Notes on a minibinder for a DUF3800 domain-containing protein

A glutamate stands out at this site on the target, a DUF3800 domain-containing protein. It sits on a helix beside a lysine and two isoleucines, bringing negative charge to a surface rich in leucine and tyrosine. Every structure and binding verdict here comes from computation, with no experiment behind it.

Target sequence: MRIFADESGCITKSKSLGTRFFVIAFLETDEPYNVIRQFRKAKAKYIRNNNIDFDIKDEIKGSEMPYGMKKSIFESLAEKTDVKFHFKIIDNFNIIDNLRSNTALAFNYFTYLTLANIHRISTSSSKNILNVMLDDRNTSIESLNSLEDYLRIKFMIETSTVSELKTTYKDSKSKDLIQVVDLFANTVFRIARNHAQGSNTDVRNRRLLEICNIGCPHYFPRKYCNIDICK

Starting binder, 74 residues: MSEEEEEELKKENEELYQKLLSKLDPEDAEKLRRARRKALKYTSSPSLIRYHLEAYKFAIDQGDDSETIFKGIK

Co-folded model of the target and the binder:
């Protein structure tokens, strides 16, 4: 099983409604090459059919990608791949200051919690092999003990639900998969941010989410959950 | 890390562990004991043990429910 991770927003002490939520998102697949192929095909088809000036660019961020392109990509992934998405919405207003002051450890902990909620990881025998691919843009991951060692203790030793675990930072082959999870993370983040700001006009992002195959939606801290997509 | 720094960290880890145990009811305290025994069999690194304990500290201080904190530990 391969997991590709990205985040949207940040862990922060800010009291702004626009920064209330932080999102960690995962893409789960056993067929990463097919996911890359379908992503590239859907993107290229949309660009061609809509005469869009992105044809040569290698990356279009979720914050910049047109709704119709995201929709075409997510439809193709849902119909033609084994992709399953997971996410956790972290409520900065309701986490303790100790977590906010040690952002690298907090990120590792939230990464663990999100993985632990995935059914294939939490219910399987010790025969699972877990590969986690992370975006190297988040410098908070690099400031603490290895995420790999932490996850090995949690999954291989404490619970024995994983037999082999490896983490790797993004390489050239995983670039497209990280882009796909970026699109999904941004979609979830916009829904959460708009909810915090009292907006009820987020029909497009909710439609995108409904297309996706979602395995594990979650909220931290769980007792403060008031966003319907985490139910 | 010097031998002196390593021994001091081990001592601080034990103090944190005992503090965490004191915050838990007997059932959850036993789950934390099991988790600690397993982690110490895996590694002798005081730094890694510290991060393991800090994650439990975050969850306990945050007030997460026992099922979340000790998921999969029996």
């Amino acid at each position: 099983m391969r997991i590709f991770a990205d985040e949207s927003g940040c862990i922060t002490k800010s009291k702004s409604l626009g920064t209330r939520f932080f999102v960690i998102a995962f893409l789960e697949t056993d067929e990463p090459y097919n996911v890359i192929r379908q992503f590239r095909k859907a993107k290229a088809k949309y660009i061609r059919n809509n005469n869009i000036d992105f044809d040569i660019k290698d990356e279009i961020k979720g914050s910049e990608m047109p709704y119709g392109m995201k929709k075409s990509i997510f439809e193709s992934l849902a119909e033609k791949t084994d992709v399953k998405f997971h996410f956790k919405i972290i409520d900065n207003f309701n986490i303790i200051d100790n977590l906010r002051s040690n952002t690298a450890l907090a990120f590792n902990y939230f990464t663990y919690l999100t993985l632990a909620n995935i059914h294939r990881i939490s219910t399987s025998s010790s025969k699972n092999i877990l590969n986690v691919m992370l975006d190297d843009r988040n410098t908070s991951i690099e400031s603490l003990n290895s995420l790999e060692d932490y996850l090995r203790i949690k999954f291989m030793i404490e619970t024995s639900t994983v037999s082999e675990l490896k983490t790797t930072y993004k390489d050239s082959k995983s670039k497209d998969l990280i882009q796909v999870v970026d699109l999904f993370a941004n979609t979830v983040f916009r829904i959460a941010r708009n909810h915090a700001q009292g907006s009820n006009t987020d029909v497009r992002n909710r439609r995108l989410l409904e297309i996706c195959n979602i395995g594990c939606p979650h909220y931290f801290p769980r007792k403060y959950c008031n966003i319907d997509i985490c139910k | 890390m010097s031998e002196e720094e390593e021994e001091e960290l081990k001592k601080e880890n034990e103090e944190l562990y005992q503090k965490l145990l004191s915050k838990l009811d007997p059932e959850d305290a036993e789950k934390l004991r099991r988790a600690r025994r397993k982690a110490l069999k895996y590694t002798s690194s005081p730094s890694l043990i510290r991060y393991h304990l800090e994650a439990y500290k975050f969850a306990i201080d945050q007030g997460d429910d026992s099922e979340t904190i000790f998921k999969g530990i029996k």

The glutamate is target E158, which initially hydrogen bonds with H52 and Y56 on the binder's third helix. That helix also meets target L105, Y109, Y150 and I153, while the second helix lies against target I157 and the closing loop reaches target A116 and F220. Each mutant is built from and compared with the incumbent, the best design so far.

A55P, in the binder's third helix, is predicted to be damaging. Proline rests on target Y150 just as alanine does and finds no new partner. It also lacks the backbone NH that helices use for hydrogen bonding, so it may impose a cost here with no return.

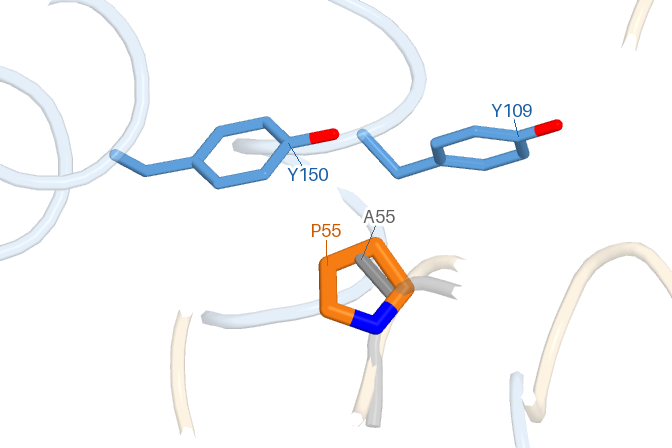
Binder change A55P near target Y109 and Y150, with the old side chain gray, the new one orange and target residues blue. Throughout, dashed lines are the polar contacts of just the one model drawn; some don't hold up in repeat predictions, and the text doesn't count them.

A59L, a turn further along, is also predicted to be damaging. Both side chains touch target Y109, and a salt bridge appears between binder D65 and target R222. These contacts do not explain the decline, though leucine may be too bulky for the space. The starting design remains the incumbent.

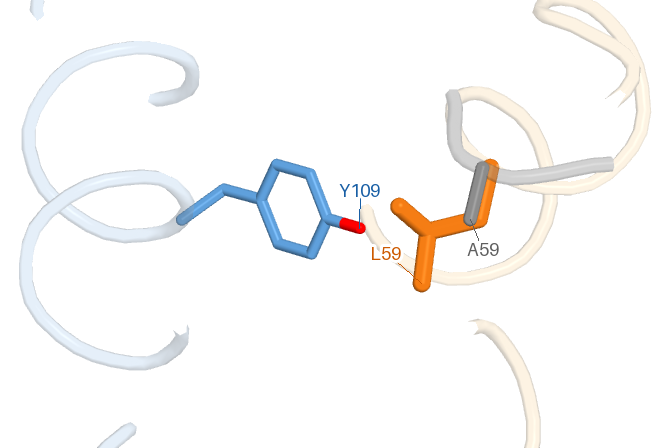
Binder change A59L beside target Y109.

The next mutant combines L48I, Y51L and H52Y in the third helix with D64L in the loop, and is predicted to be advantageous. Binder I48 keeps target D149 but leaves I153, and binder position 51 shifts from target L105 to S146. Binder Y52 preserves the hydrogen bond to target E158 while adding packing against it and Y150. Binder L64 reaches target Y109 as well as F220, aromatic neighbours that plausibly suit leucine better than aspartate. No single change can take the credit, and all four enter the incumbent.

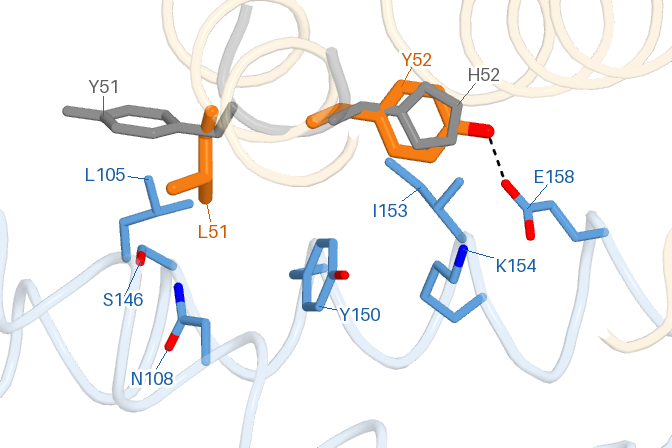
Binder changes Y51L and H52Y among target L105, S146, Y150, I153 and E158.

A55P, repeated on this new incumbent, is predicted to be advantageous. Proline now touches target Y109 in addition to Y150, while binder Y52 gains target K154 and binder A35 regains target E158. The earlier changes may have seated the helix so that the compact ring fits against both tyrosines. The same substitution can thus go either way depending on its neighbours. P55 is carried forward.

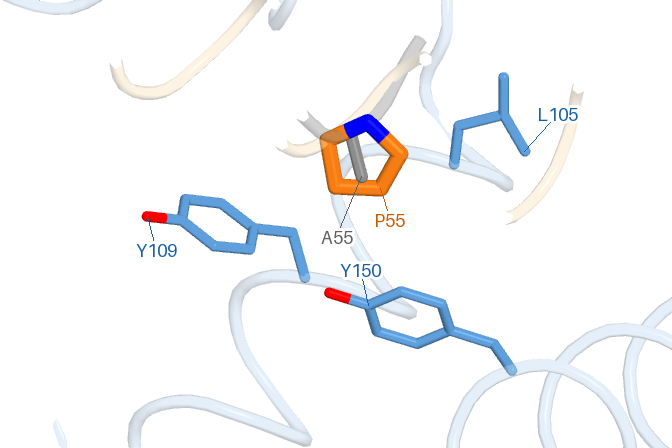
Binder change A55P with target L105, Y109 and Y150.

Together, K41G, L51Y, P55I and K71P are predicted to be damaging. Binder Y51 adds a hydrogen bond to target N108, and binder I55 extends to target L105. In the loop, however, P71 gives up lysine's hydrogen bond to the backbone of target A116 and only grazes Y112 and T159. Binder position 41 has no lasting target contact either way, though glycine could loosen the second helix. The cause is not isolated, and the incumbent stands.

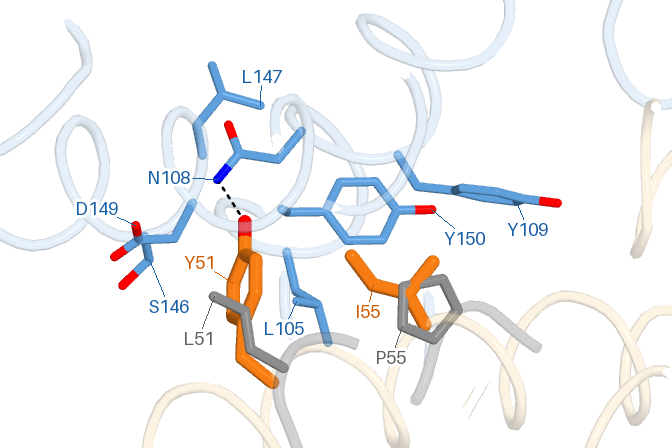
Binder changes L51Y and P55I near target L105, N108, Y109, S146 and Y150.

The mutant carrying K38R, L51K, L64Y and I73L is predicted to be severely damaging. It cannot be placed reliably on the target, so there are no new contacts to read. In the incumbent, binder K38 and I73 meet target E158, binder L51 lies against target L105, S146 and Y150, and binder L64 touches target Y109 and F220. A charge in the largely nonpolar surroundings of position 51 is one suspect, but any of the four changes could contribute.

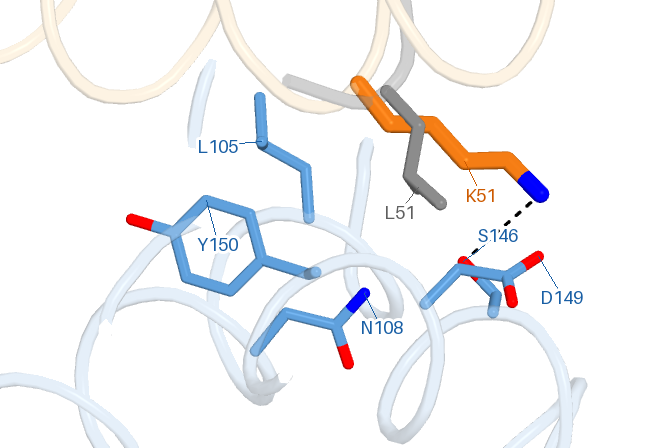
Binder change L51K with target L105, N108, S146, D149 and Y150.

A35R, K38Q, L51Y and Y56F, spread over the second and third helices, are likewise predicted to be severely damaging. Binder R35 forms a salt bridge with target E158 but approaches the like charge of K154. Binder Q38 loses the hydrogen bond to the target E158 backbone, and binder Y51 again bonds to target N108. Lacking a hydroxyl, binder F56 forfeits the hydrogen bonds to target K154 and E158. Disruption around this charged pair is a reasonable explanation, although the changes cannot be separated.

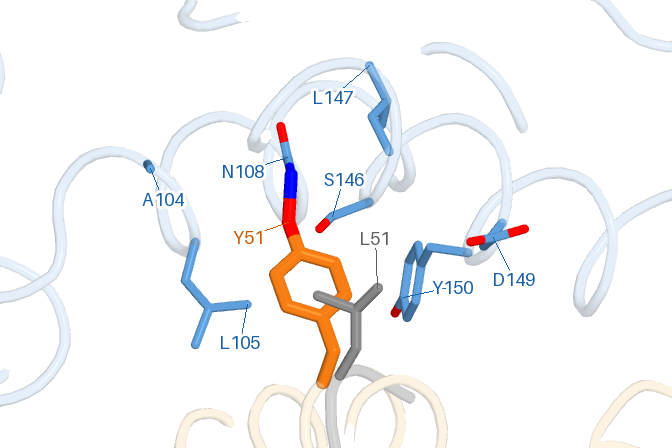
Binder change L51Y beside target L105, N108, S146 and Y150.

E8K, in the first helix, is predicted to be tolerated, with essentially no effect. Neither side chain makes lasting contact with the target, which probably explains why reversing the charge matters so little. The incumbent keeps E8.

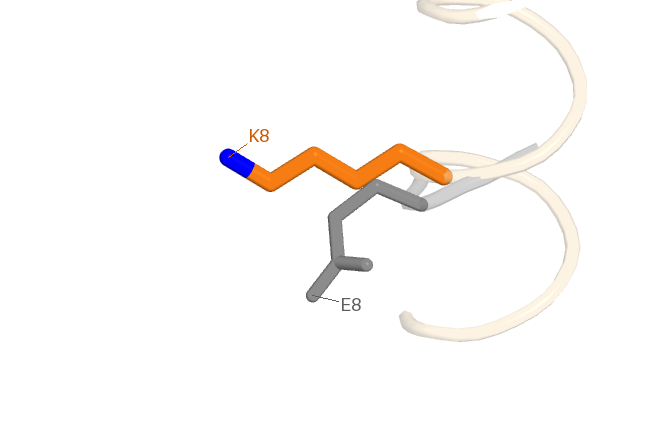
Binder change E8K, with no target residue near enough to be drawn.

Back in the third helix, P55M is predicted to be damaging. Methionine retains target Y109 and Y150 and reaches L105 and N108, but binder A35 comes away from target E158 and binder Y52 from target K154. The longer side chain may nudge the binder out of position, so touching more residues locally need not improve the overall fit.

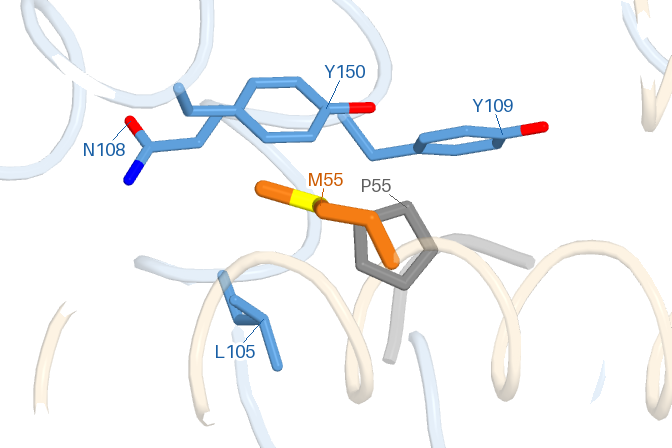
Binder change P55M among target L105, N108, Y109 and Y150.

At the same position, P55D is predicted to be strongly damaging. Aspartate stays against both target tyrosines, hydrogen bonds to Y150 and forms a salt bridge with target K154. These bonds look favorable, but they probably fail to repay the cost of stripping water from a carboxylate beside aromatic rings. Proline stays.

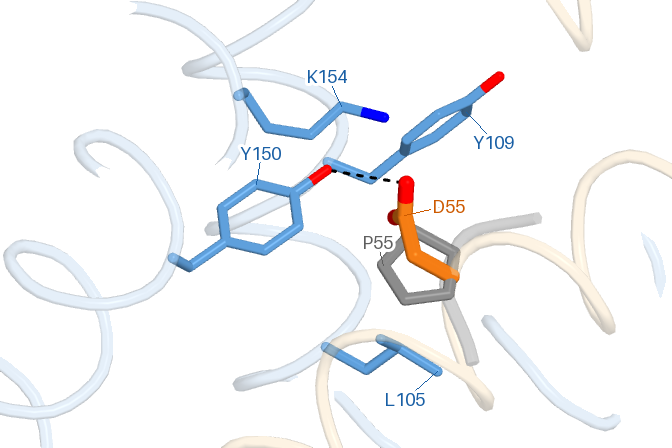
Binder change P55D with target L105, Y109, Y150 and K154.

F58M, further along the third helix, is predicted to be advantageous. Methionine touches the same target residues as phenylalanine, namely N98, L99, N102 and L105, and binder E54 gains a hydrogen bond to target N98. A flexible chain may follow this partly polar patch more closely than a rigid ring can. This mutant becomes the incumbent.

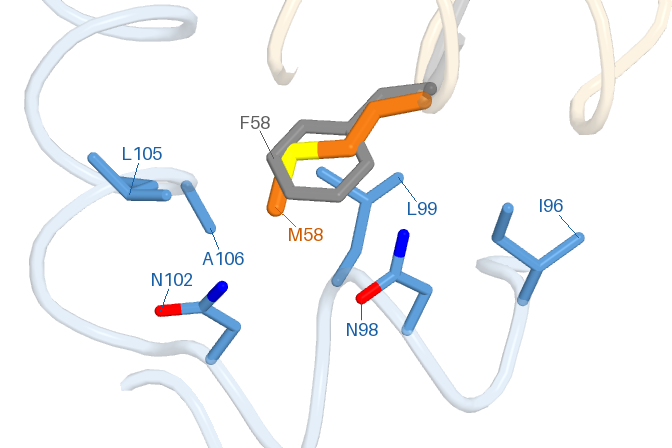
Binder change F58M against target N98, L99, N102 and L105.

Y52K, in the same helix, is predicted to be severely damaging. The incumbent's tyrosine lies against target I153, K154 and E158 and hydrogen bonds to the glutamate, whereas the lysine mutant yields no dependable arrangement of the complex. Lysine might seem a natural partner for target E158, but it would also put positive charge near K154 and probably cover I153 poorly.

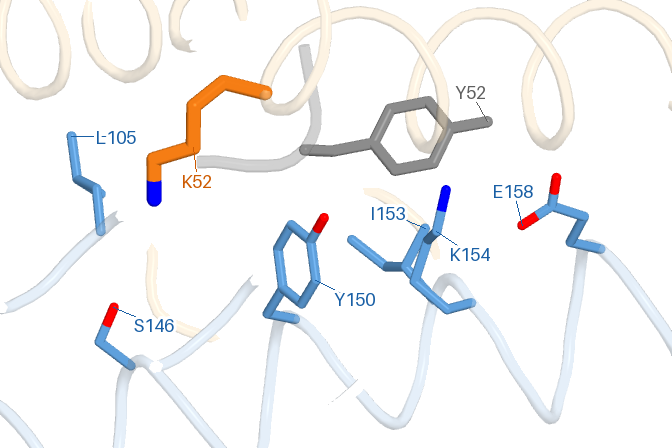
Binder change Y52K near target Y150, I153, K154 and E158.

The change M58Y is predicted to be damaging. Tyrosine reaches target I96 and trades packing against N102 for a hydrogen bond, while binder E54 loses its bond to target N98. That bond is absent with either aromatic residue at binder position 58, which supports the idea that a ring fits less comfortably. Methionine is retained.

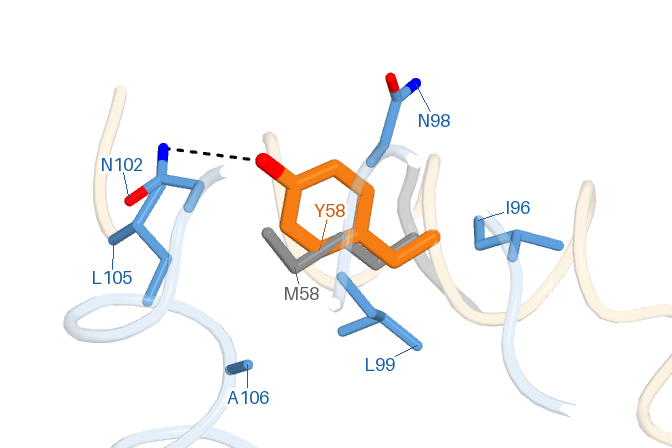
Binder change M58Y with target I96, N98, L99, N102 and L105.

On the second helix, K38Y is predicted to be tolerated, leaving the design about level. The incumbent's lysine only brushes target I157 and E158, while tyrosine settles against both. Binder Y42 gains a hydrogen bond to target D149, but binder E54 loses its bond to target N98 and binder A35 leaves target E158. Gains and losses may cancel, and the change is not kept.

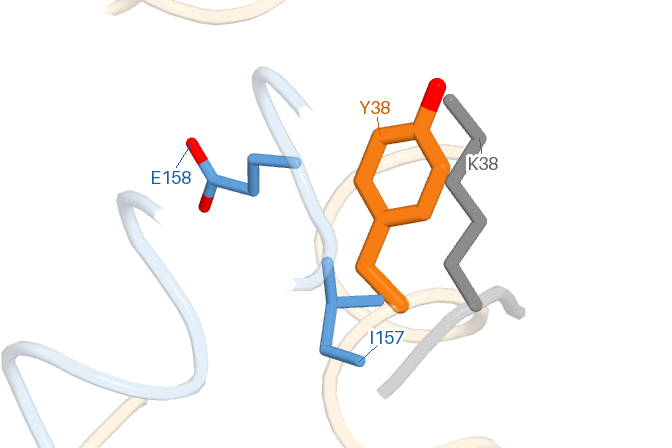
Binder change K38Y beside target I157 and E158.

As a group, K38L, I48V, Y52M and K71R are predicted to be tolerated, with no clear difference from the incumbent. Binder L38 remains at the fringe, and binder V48 still meets target D149. Binder M52 keeps target I153 but loses K154 and E158, while binder R71 holds target N117 and adds a hydrogen bond to the A116 backbone. The tyrosine's hydrogen bond therefore seems dispensable in this setting, though arginine may be compensating. None of these changes is adopted.

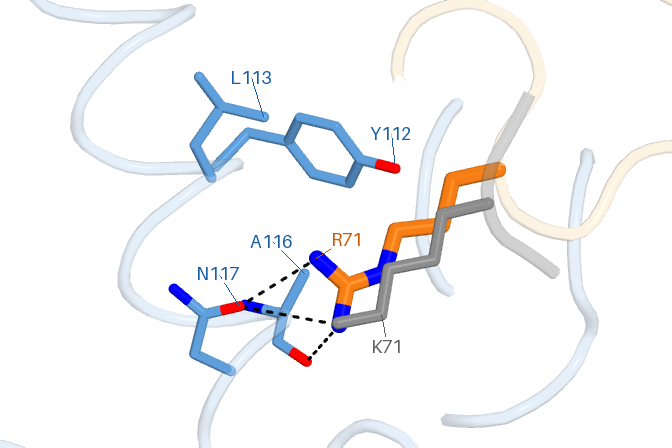
Binder change K71R with target Y112, L113, A116 and N117.

The best design overall carries L48I, Y51L, H52Y, A55P, F58M and D64L. It is predicted to bind far better than the starting design, and its interface is modelled with confidence.

Final sequence: MSEEEEEELKKENEELYQKLLSKLDPEDAEKLRRARRKALKYTSSPSIIRLYLEPYKMAIDQGLDSETIFKGIK

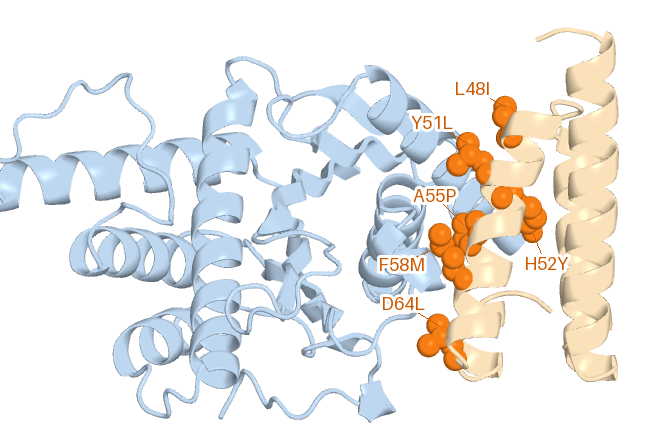
The whole final complex, with the target pale blue, the binder pale orange and side chains that differ from the start shown as orange spheres.

The predictions favor a binder whose third helix carries the interface with closely fitted, mostly uncharged side chains. Binder position 55 is best kept compact against target Y109 and Y150, with proline favored only after the changes at 48, 51, 52 and 64. Methionine suits position 58, beside target L99 and L105, better than either aromatic tried. Position 52 appears to need nonpolar cover for target I153, from tyrosine or, in one combination, methionine. Aliphatic residues at binder positions 48, 51 and 64 have support only from grouped changes. The same holds for binder Y56 bonding to target K154 and E158, and for a hydrogen bond donor at binder position 71 near target A116 and N117.

The predictions argue against lysine at binder position 52, aspartate or added bulk at 55, and leucine at 59. Across this site they favor preserving the fit of the whole helix over adding a salt bridge or hydrogen bond at its expense.